# Mutations in a minibinder against ALG13

The target was the UDP-N-acetylglucosamine transferase subunit ALG13 from Heterotrichida.

Target sequence: MSVFVTVGTTKFEELIKAIDTDEVLEALRDQGLTKVLCQIGNGEFTPESEFFRFSPSLDEFMENADLIISHAGAGSILEALRKNKKLIVVVNQKLMDNHQLEIAKELSDRNHLIMCENPDELSSAVRKLETAEIKPLPPSNTQELMQEIVDLLN

Starting binder sequence: SDEEIEELLDEIDRAARRGDRRALIEALAELAEVVFDEGEAFFSLYILDALERIASESNNPRVRRAAEVLSDEFEEILR

Folding the sequences together gives this model.
């Protein structure tokens, strides 16, 4: 089984360093998650695991993964949940504005993902997968409203 | 509150019908603030999802571009 780790367009070296530790890799391996691929962006730290920096699309990487470990970007969260993937969201504590934290916390409270508030706690978050009951996002009627709004602008 | 959100959605609709992009952007920004203040921040994810789907799926290039611009601006508000 495979893990896709992504930092999107951010520089989140602490996440990439955390995934590269024996504690996290052992926690993943104990659940059969033995293949790790990291999308690391512009970070200078390079993990021992397989990695790349950028791709025009992350769609196939997310589709092929059994677990996604992601920064707290709304776009990344949305893409993973749209694909019904198991998702751990790791908060970057160096960011001052945490609207993304509020989104991640609310989704975690509803069992749609596991929130990891600190990269240092990533192994514990991975172990929570053993007992987690992850629920898919319910469908939403917002699509029709936003379609009408966009159509009206032109 | 739910009432405040409904009023903002009504203002968004009215601003869009007038073609008032400044009023629309301001109402979207205020909606994001109200949603975060009331602990319903995941609602913003549904709005973003809708805009991204319109930007990728619409058959009308002008609609796609409008949705793409709004999606980018709304995602910035969520940051």

All structures here were modeled, so every effect on binding is a prediction rather than a measurement.

## A16W/E33T/I54R

The A16W/E33T/I54R variant ranked much worse than the starting design, which remained the running best. Binder A16 had rested against target I149 and L152, I54 against target M146, Q147 and V150, and E33 had only grazed target H99. The variant could not be placed reliably. A bulky ring and a new charge on largely hydrophobic surfaces were both plausible causes.

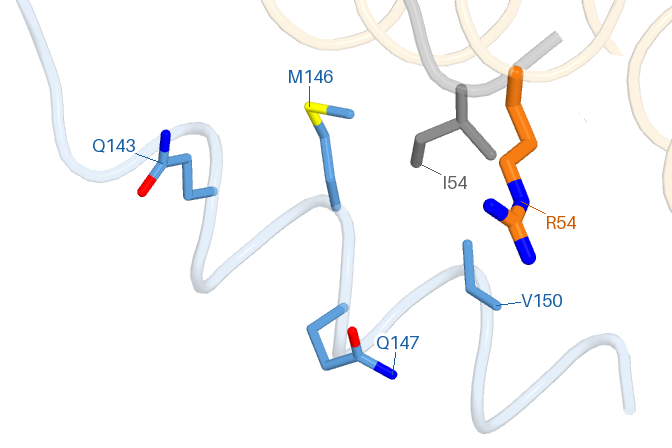
I54R is shown near target M146, Q147 and V150, with the old side chain gray, the new one orange and target residues blue. In every panel, a dashed line is a polar contact in that particular model; the text goes by what most predictions agree on, which may be fewer bonds.

## A16Y/A66L

The predicted effect of A16Y/A66L was negative, and the pair was dropped. Binder A66 had lain at the fringe of target V150 and N154. Both mutations enlarged alanines facing the target's C-terminal end, which suggested crowding, but the modeled pose was too uncertain to show it.

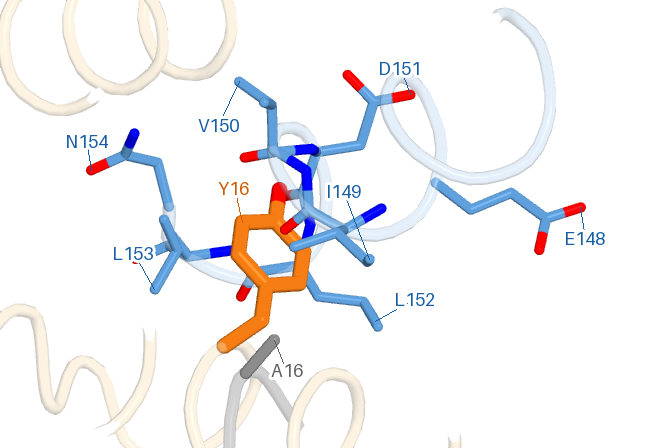
A16Y is shown near target I149, L152 and L153, with the variant laid onto the earlier design's pose.

## R79N

With R79N, the binder was predicted to bind much more tightly, and this variant became the running best. The binder's terminal arginine had hardly reached target H99 and Q100. Asparagine hydrogen-bonded to target Q100 and the backbone of A74, while its own backbone bonded to target N98. Nearby, binder E75 gained a bond to the backbone of target G75. A short amide, able to donate and accept hydrogen bonds, apparently suited this polar site.

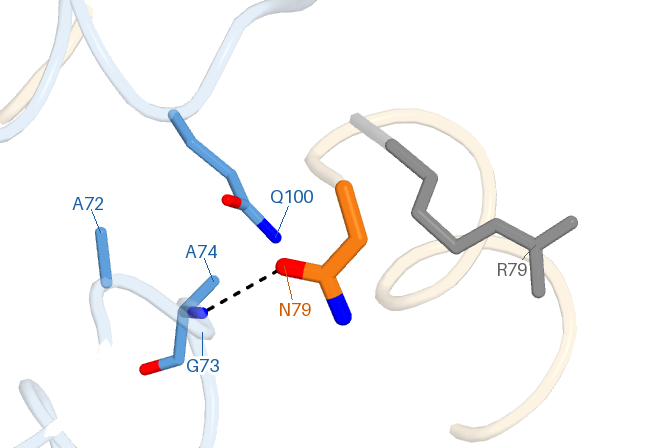
R79N is shown beside target G73, A74 and Q100.

## D13R

D13R ranked better and was carried forward. In the binder's first helix, aspartate had only brushed target L152, whereas arginine formed a salt bridge with target E148. Reversing the charge near a glutamate probably outweighed the loss of the bond between binder N79 and target N98.

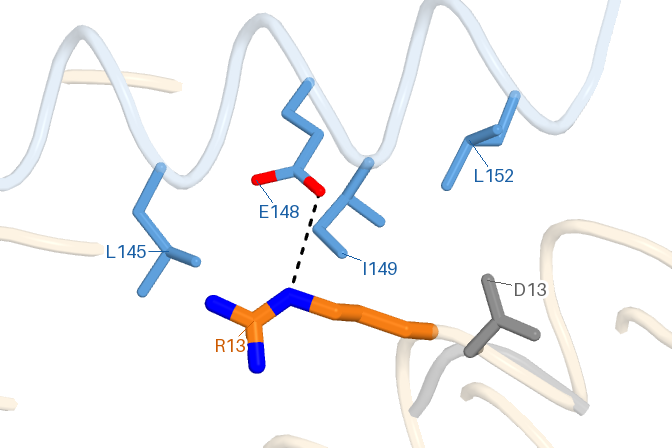
D13R is shown beside target E148, I149 and L152.

## S58N/V63K

S58N/V63K had a strongly negative predicted effect and was discarded. Binder loop position 58 made no lasting target contact with either side chain. V63, in the fourth helix, had packed against target V150, but lysine merely skimmed target L153. The binder shifted and lost its R13 salt bridge. Replacing a hydrophobic contact with a charge was the likelier cause, though it was not tested alone.

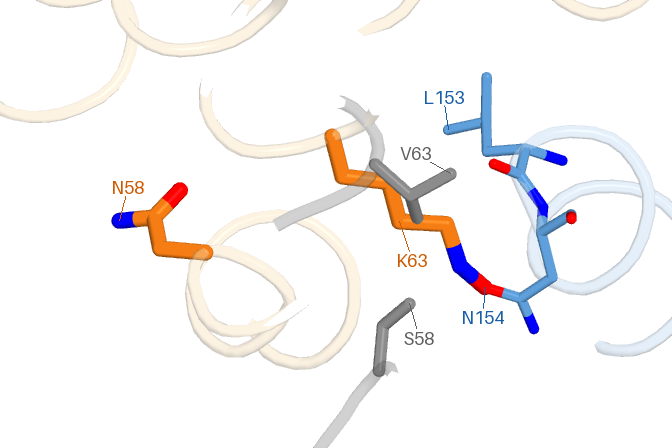
V63K and S58N are shown with target L153 and N154, with the old binder laid onto the new pose.

## L45M

The L45M variant was predicted to bind much more weakly, so leucine stayed. From the binder's third helix, it had contacted target A74 and L107. Methionine kept A74 and reached target I77, L78 and I103, but left L107. The broader contact did not explain the decline; the site may have preferred leucine's particular shape.

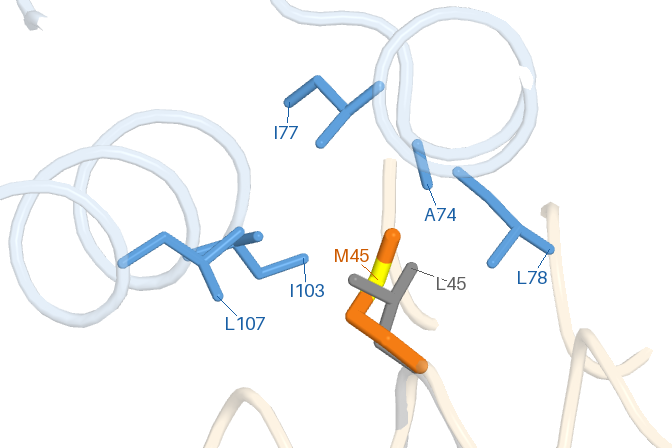
L45M is shown among target A74, I77, L78, I103 and L107.

## A16M

A16M ranked worse and was not kept. In the running best, binder A16 sat against target L152 and L153, while methionine touched I149 and L152 instead. Together with the tryptophan and tyrosine variants, this single mutation suggested that the position suited a small side chain.

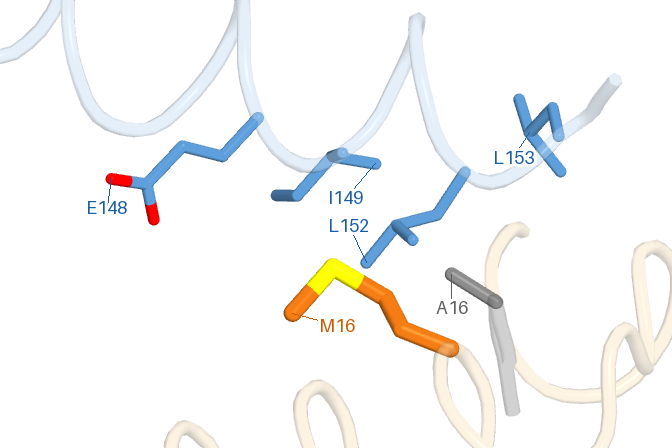
A16M is shown beside target I149, L152 and L153.

## L48F

For L48F, the predicted effect was strongly negative, leaving the running best unchanged. Leucine and phenylalanine both contacted target A74 and L78, but binder E75 lost its bond to target G75. The rigid ring may have fitted poorly, although these contacts hardly accounted for so large a drop.

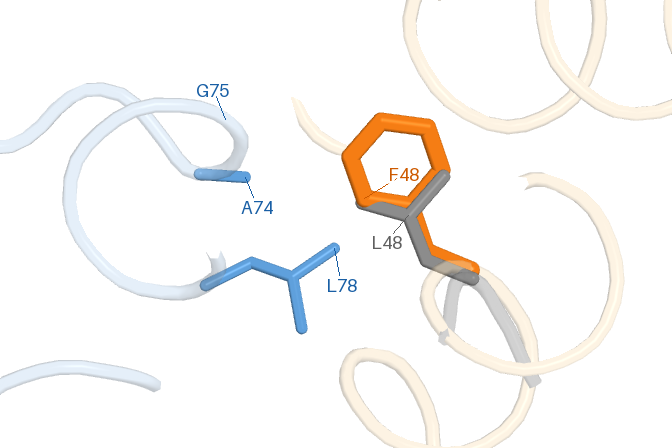
L48F is shown beside target A74, G75 and L78.

## F36L/F42A/I54E

The combination F36L/F42A/I54E was predicted to bind more weakly and was set aside. Binder L36 kept the phenylalanine's contacts with target H99 and I103 but lost E102. A42 gave up a backbone hydrogen bond to target E106 and most contact with L107. E54 retained target V150 but lost M146 and Q147. Any of these losses could have mattered.

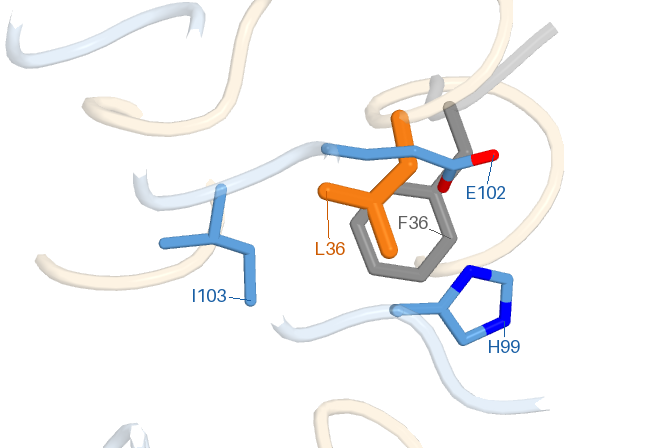
F36L is shown beside target H99, E102 and I103.

## L9F/Y46Q

L9F/Y46Q had a positive predicted effect and became the running best. In the binder's first helix, phenylalanine extended the leucine's contact with target L145 to include I149. At binder position 46, glutamine traded the tyrosine's hydrogen bond to the backbone of target P138 for one to S140, still lying against S140 and T142. Either wider hydrophobic coverage or a better polar fit could have helped.

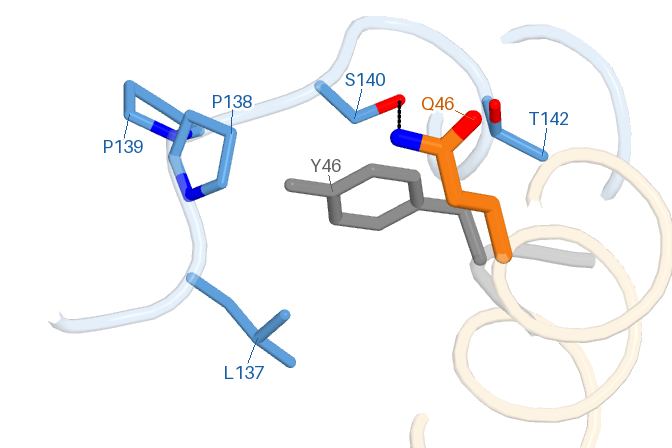
Y46Q is shown beside target P138, S140 and T142.

## L48V/E52Y/L78F

Predicted binding was much weaker with L48V/E52Y/L78F, and none of the three was retained. Binder L48 had touched target A74 and L78, binder E52 had formed a salt bridge with target R82, and the binder's own L78 had contacted target A74 and I103. No dependable pose emerged, so the lost charge could not be separated from the two changes in shape.

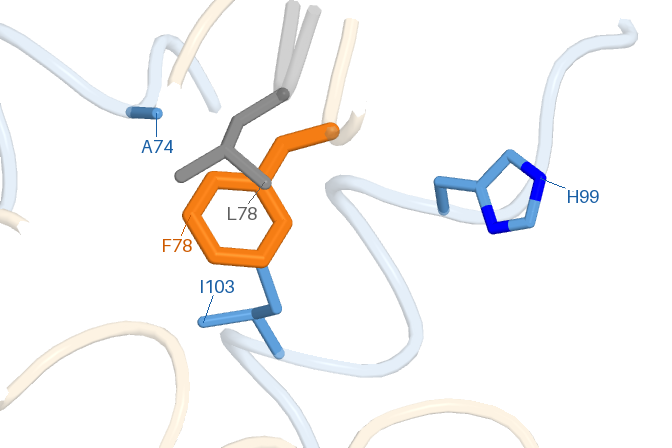
Binder L78F is shown near target A74, H99 and I103.

## L24V/F36L/F42A

The L24V/F36L/F42A variant ranked better and took over as the running best. Binder V24 preserved the leucine's contact with target L153. L36 kept target H99 and exchanged N98 and E102 for the hydrophobic I103. A42 shed the ring's packing on target L107, R110 and L137 and a backbone bond to E106, while neighboring binder A41 gained L107.

F36L/F42A had ranked worse alongside I54E, which cast suspicion on that glutamate. However, L24V and the changed background prevented a clean comparison.

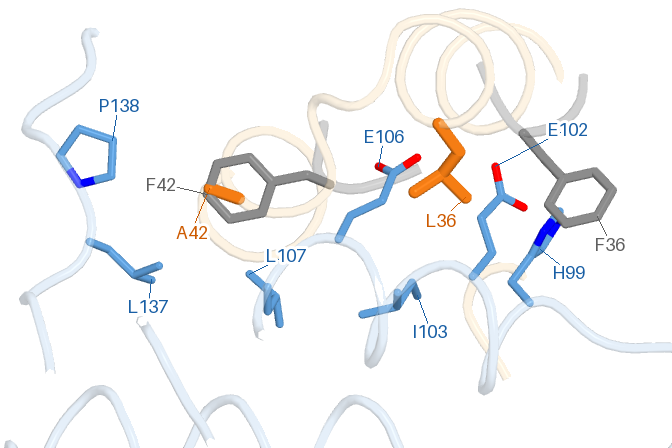
F36L and F42A are shown near target H99, I103, L107 and L137.

## G19Q/Q46N

G19Q/Q46N ranked about level with the running best and was not adopted. Binder loop residue G19 had scarcely met target L153, whereas glutamine lay against it and bonded to the backbones of L152 and L153. N46 reproduced the hydrogen bonds that binder Q46 now made with target P138, S140 and T142. Either amide seemed to fit there, and the added bonds brought no net predicted gain.

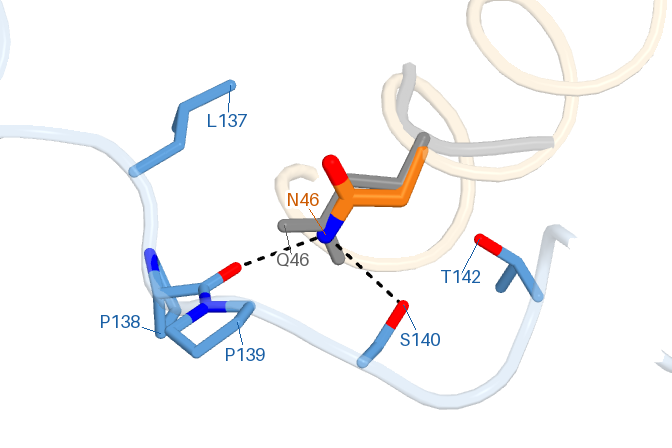
Q46N is shown beside target P138, S140 and T142.

## L45I/A67V

The predicted effect of L45I/A67V was strongly negative, and the running best stood. Isoleucine moved binder position 45 from target A74 and L107 to L78 and I103, while position 67 touched target V150 as either alanine or valine. The loss of L107 echoed L45M, though adding two beta-branched residues could also have strained the binder's helices.

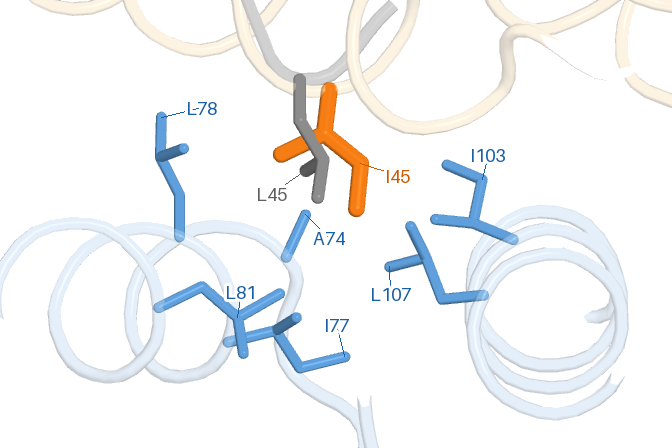
L45I is shown among target A74, L78, I103 and L107.

## R17F/G19L/I47Y

R17F/G19L/I47Y ranked far worse and was discarded. Binder position 17 kept its contact with target L152, and L19 only grazed L152 and L153. The clearest change was at binder I47, which had packed against target T142 and M146; tyrosine lost M146 and scarcely reached T142. That lost packing may have contributed, as may the lost bond between binder E33 and target H99.

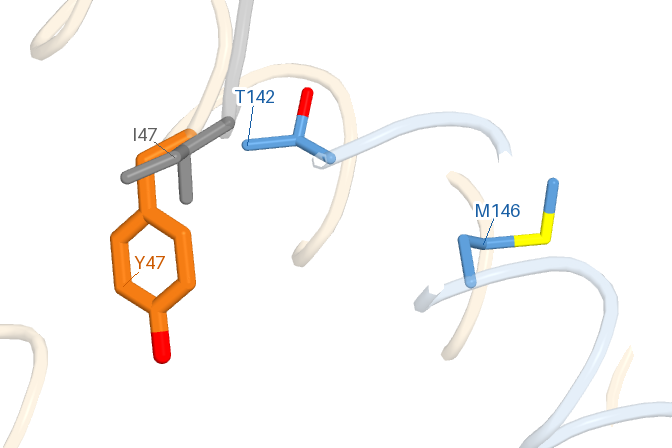
I47Y is shown beside target T142 and M146.

## V63M/A66G

With V63M/A66G, predicted binding was essentially unchanged, and the pair was not carried forward. Binder M63 kept the valine's contacts with target V150 and N154 and added D151, while position 66 stayed peripheral. Unlike lysine, methionine preserved the packing on V150, consistent with a preference for a hydrophobic side chain.

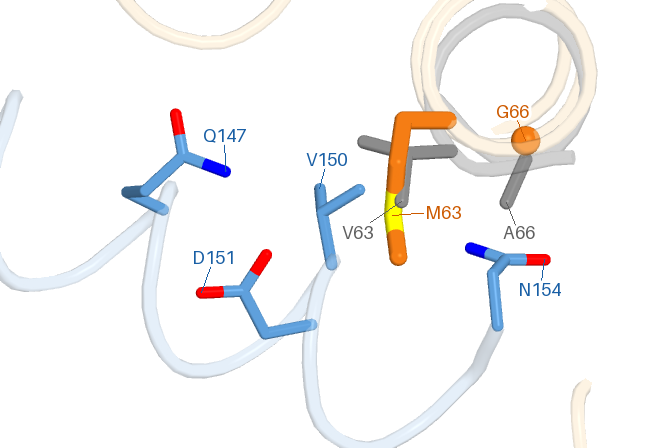
V63M and A66G are shown near target V150, D151 and N154.

## D49E/I54E

D49E/I54E was predicted to bind more weakly and was dropped. Binder E49 still touched target L78 but lost the aspartate's salt bridge with R82. Binder E54 hydrogen-bonded to target Q143, yet gave up the isoleucine's contacts with M146 and V150 and approached the like-charged D151. Both changes plausibly hurt, and every variant with a charge at position 54 had ranked worse.

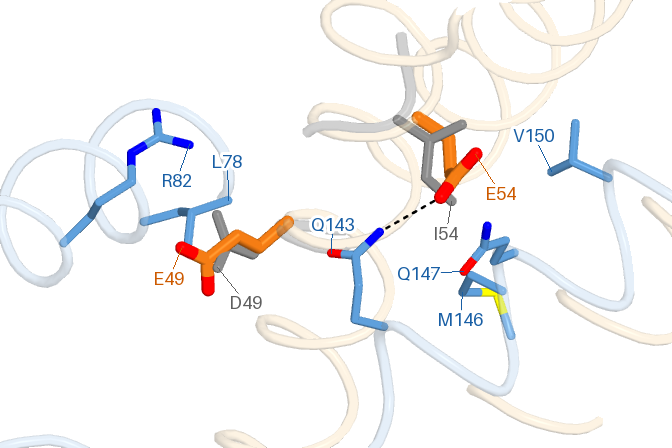
I54E and D49E are shown with target R82, Q143, M146 and V150.

## L45W/E75A

The L45W/E75A variant ranked much worse and was not kept. Binder L45 had contacted target A74 and L107, while E75 by now only brushed target G75. The variant had no trustworthy pose. Given the other substitutions at position 45, a poor fit of tryptophan was the likelier explanation.

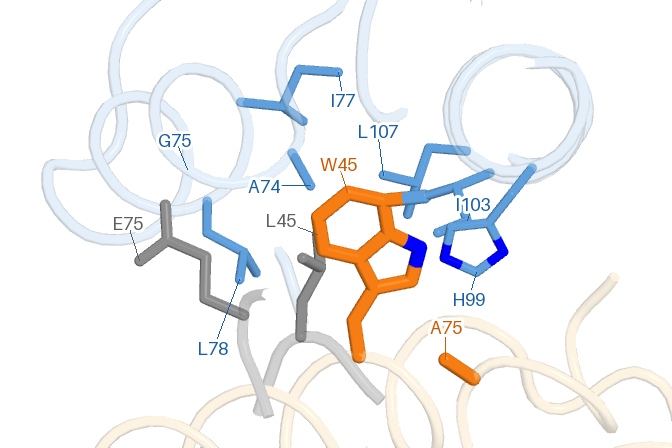
L45W and E75A are shown near target A74, G75, I103 and L107.

## The overall best design

The best design carried L9F/D13R/L24V/F36L/F42A/Y46Q/R79N. It ranked far better than the start, and its interface was modeled with confidence.

Final binder sequence: SDEEIEELFDEIRRAARRGDRRAVIEALAELAEVVLDEGEAAFSLQILDALERIASESNNPRVRRAAEVLSDEFEEILN

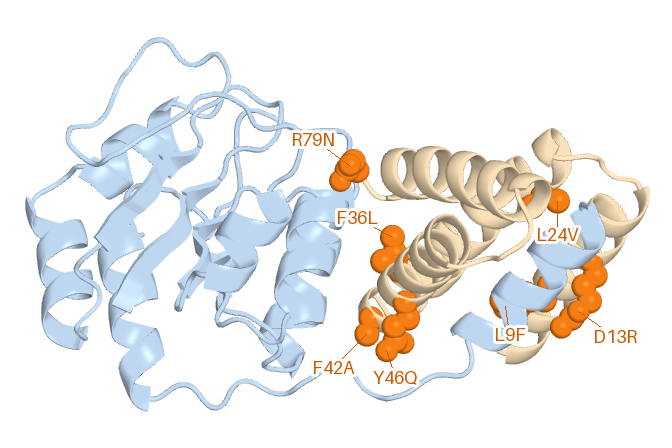
The final complex is shown with the target pale blue, the binder pale orange and side chains that differ from the start as orange spheres.

## What the target wants from a binder

The predictions favored hydrophobic coverage of the target's C-terminal helix, from L145 to L153, by binder F9, I12, A16, V24, I47, L51, I54 and V63. Position 16 did best small, and positions 54 and 63 uncharged. At a second patch, formed by target A74, L78, I103 and L107, the predictions favored keeping leucine at binder positions 45 and 48, with L36 and L78 packing alongside.

Around these patches, they favored matched polar groups: asparagine at binder position 79 near the backbone of target A74, arginine at 13 opposite target E148, and an amide at 46 beside target S140. Binder D49 and E52 paired with target R82 and appeared worth preserving, although neither was mutated alone.

The changes to avoid, on these predictions, were bulk at position 16, reshaping of the leucines at 45 and 48, and charges in place of hydrophobic contacts with target M146 and V150.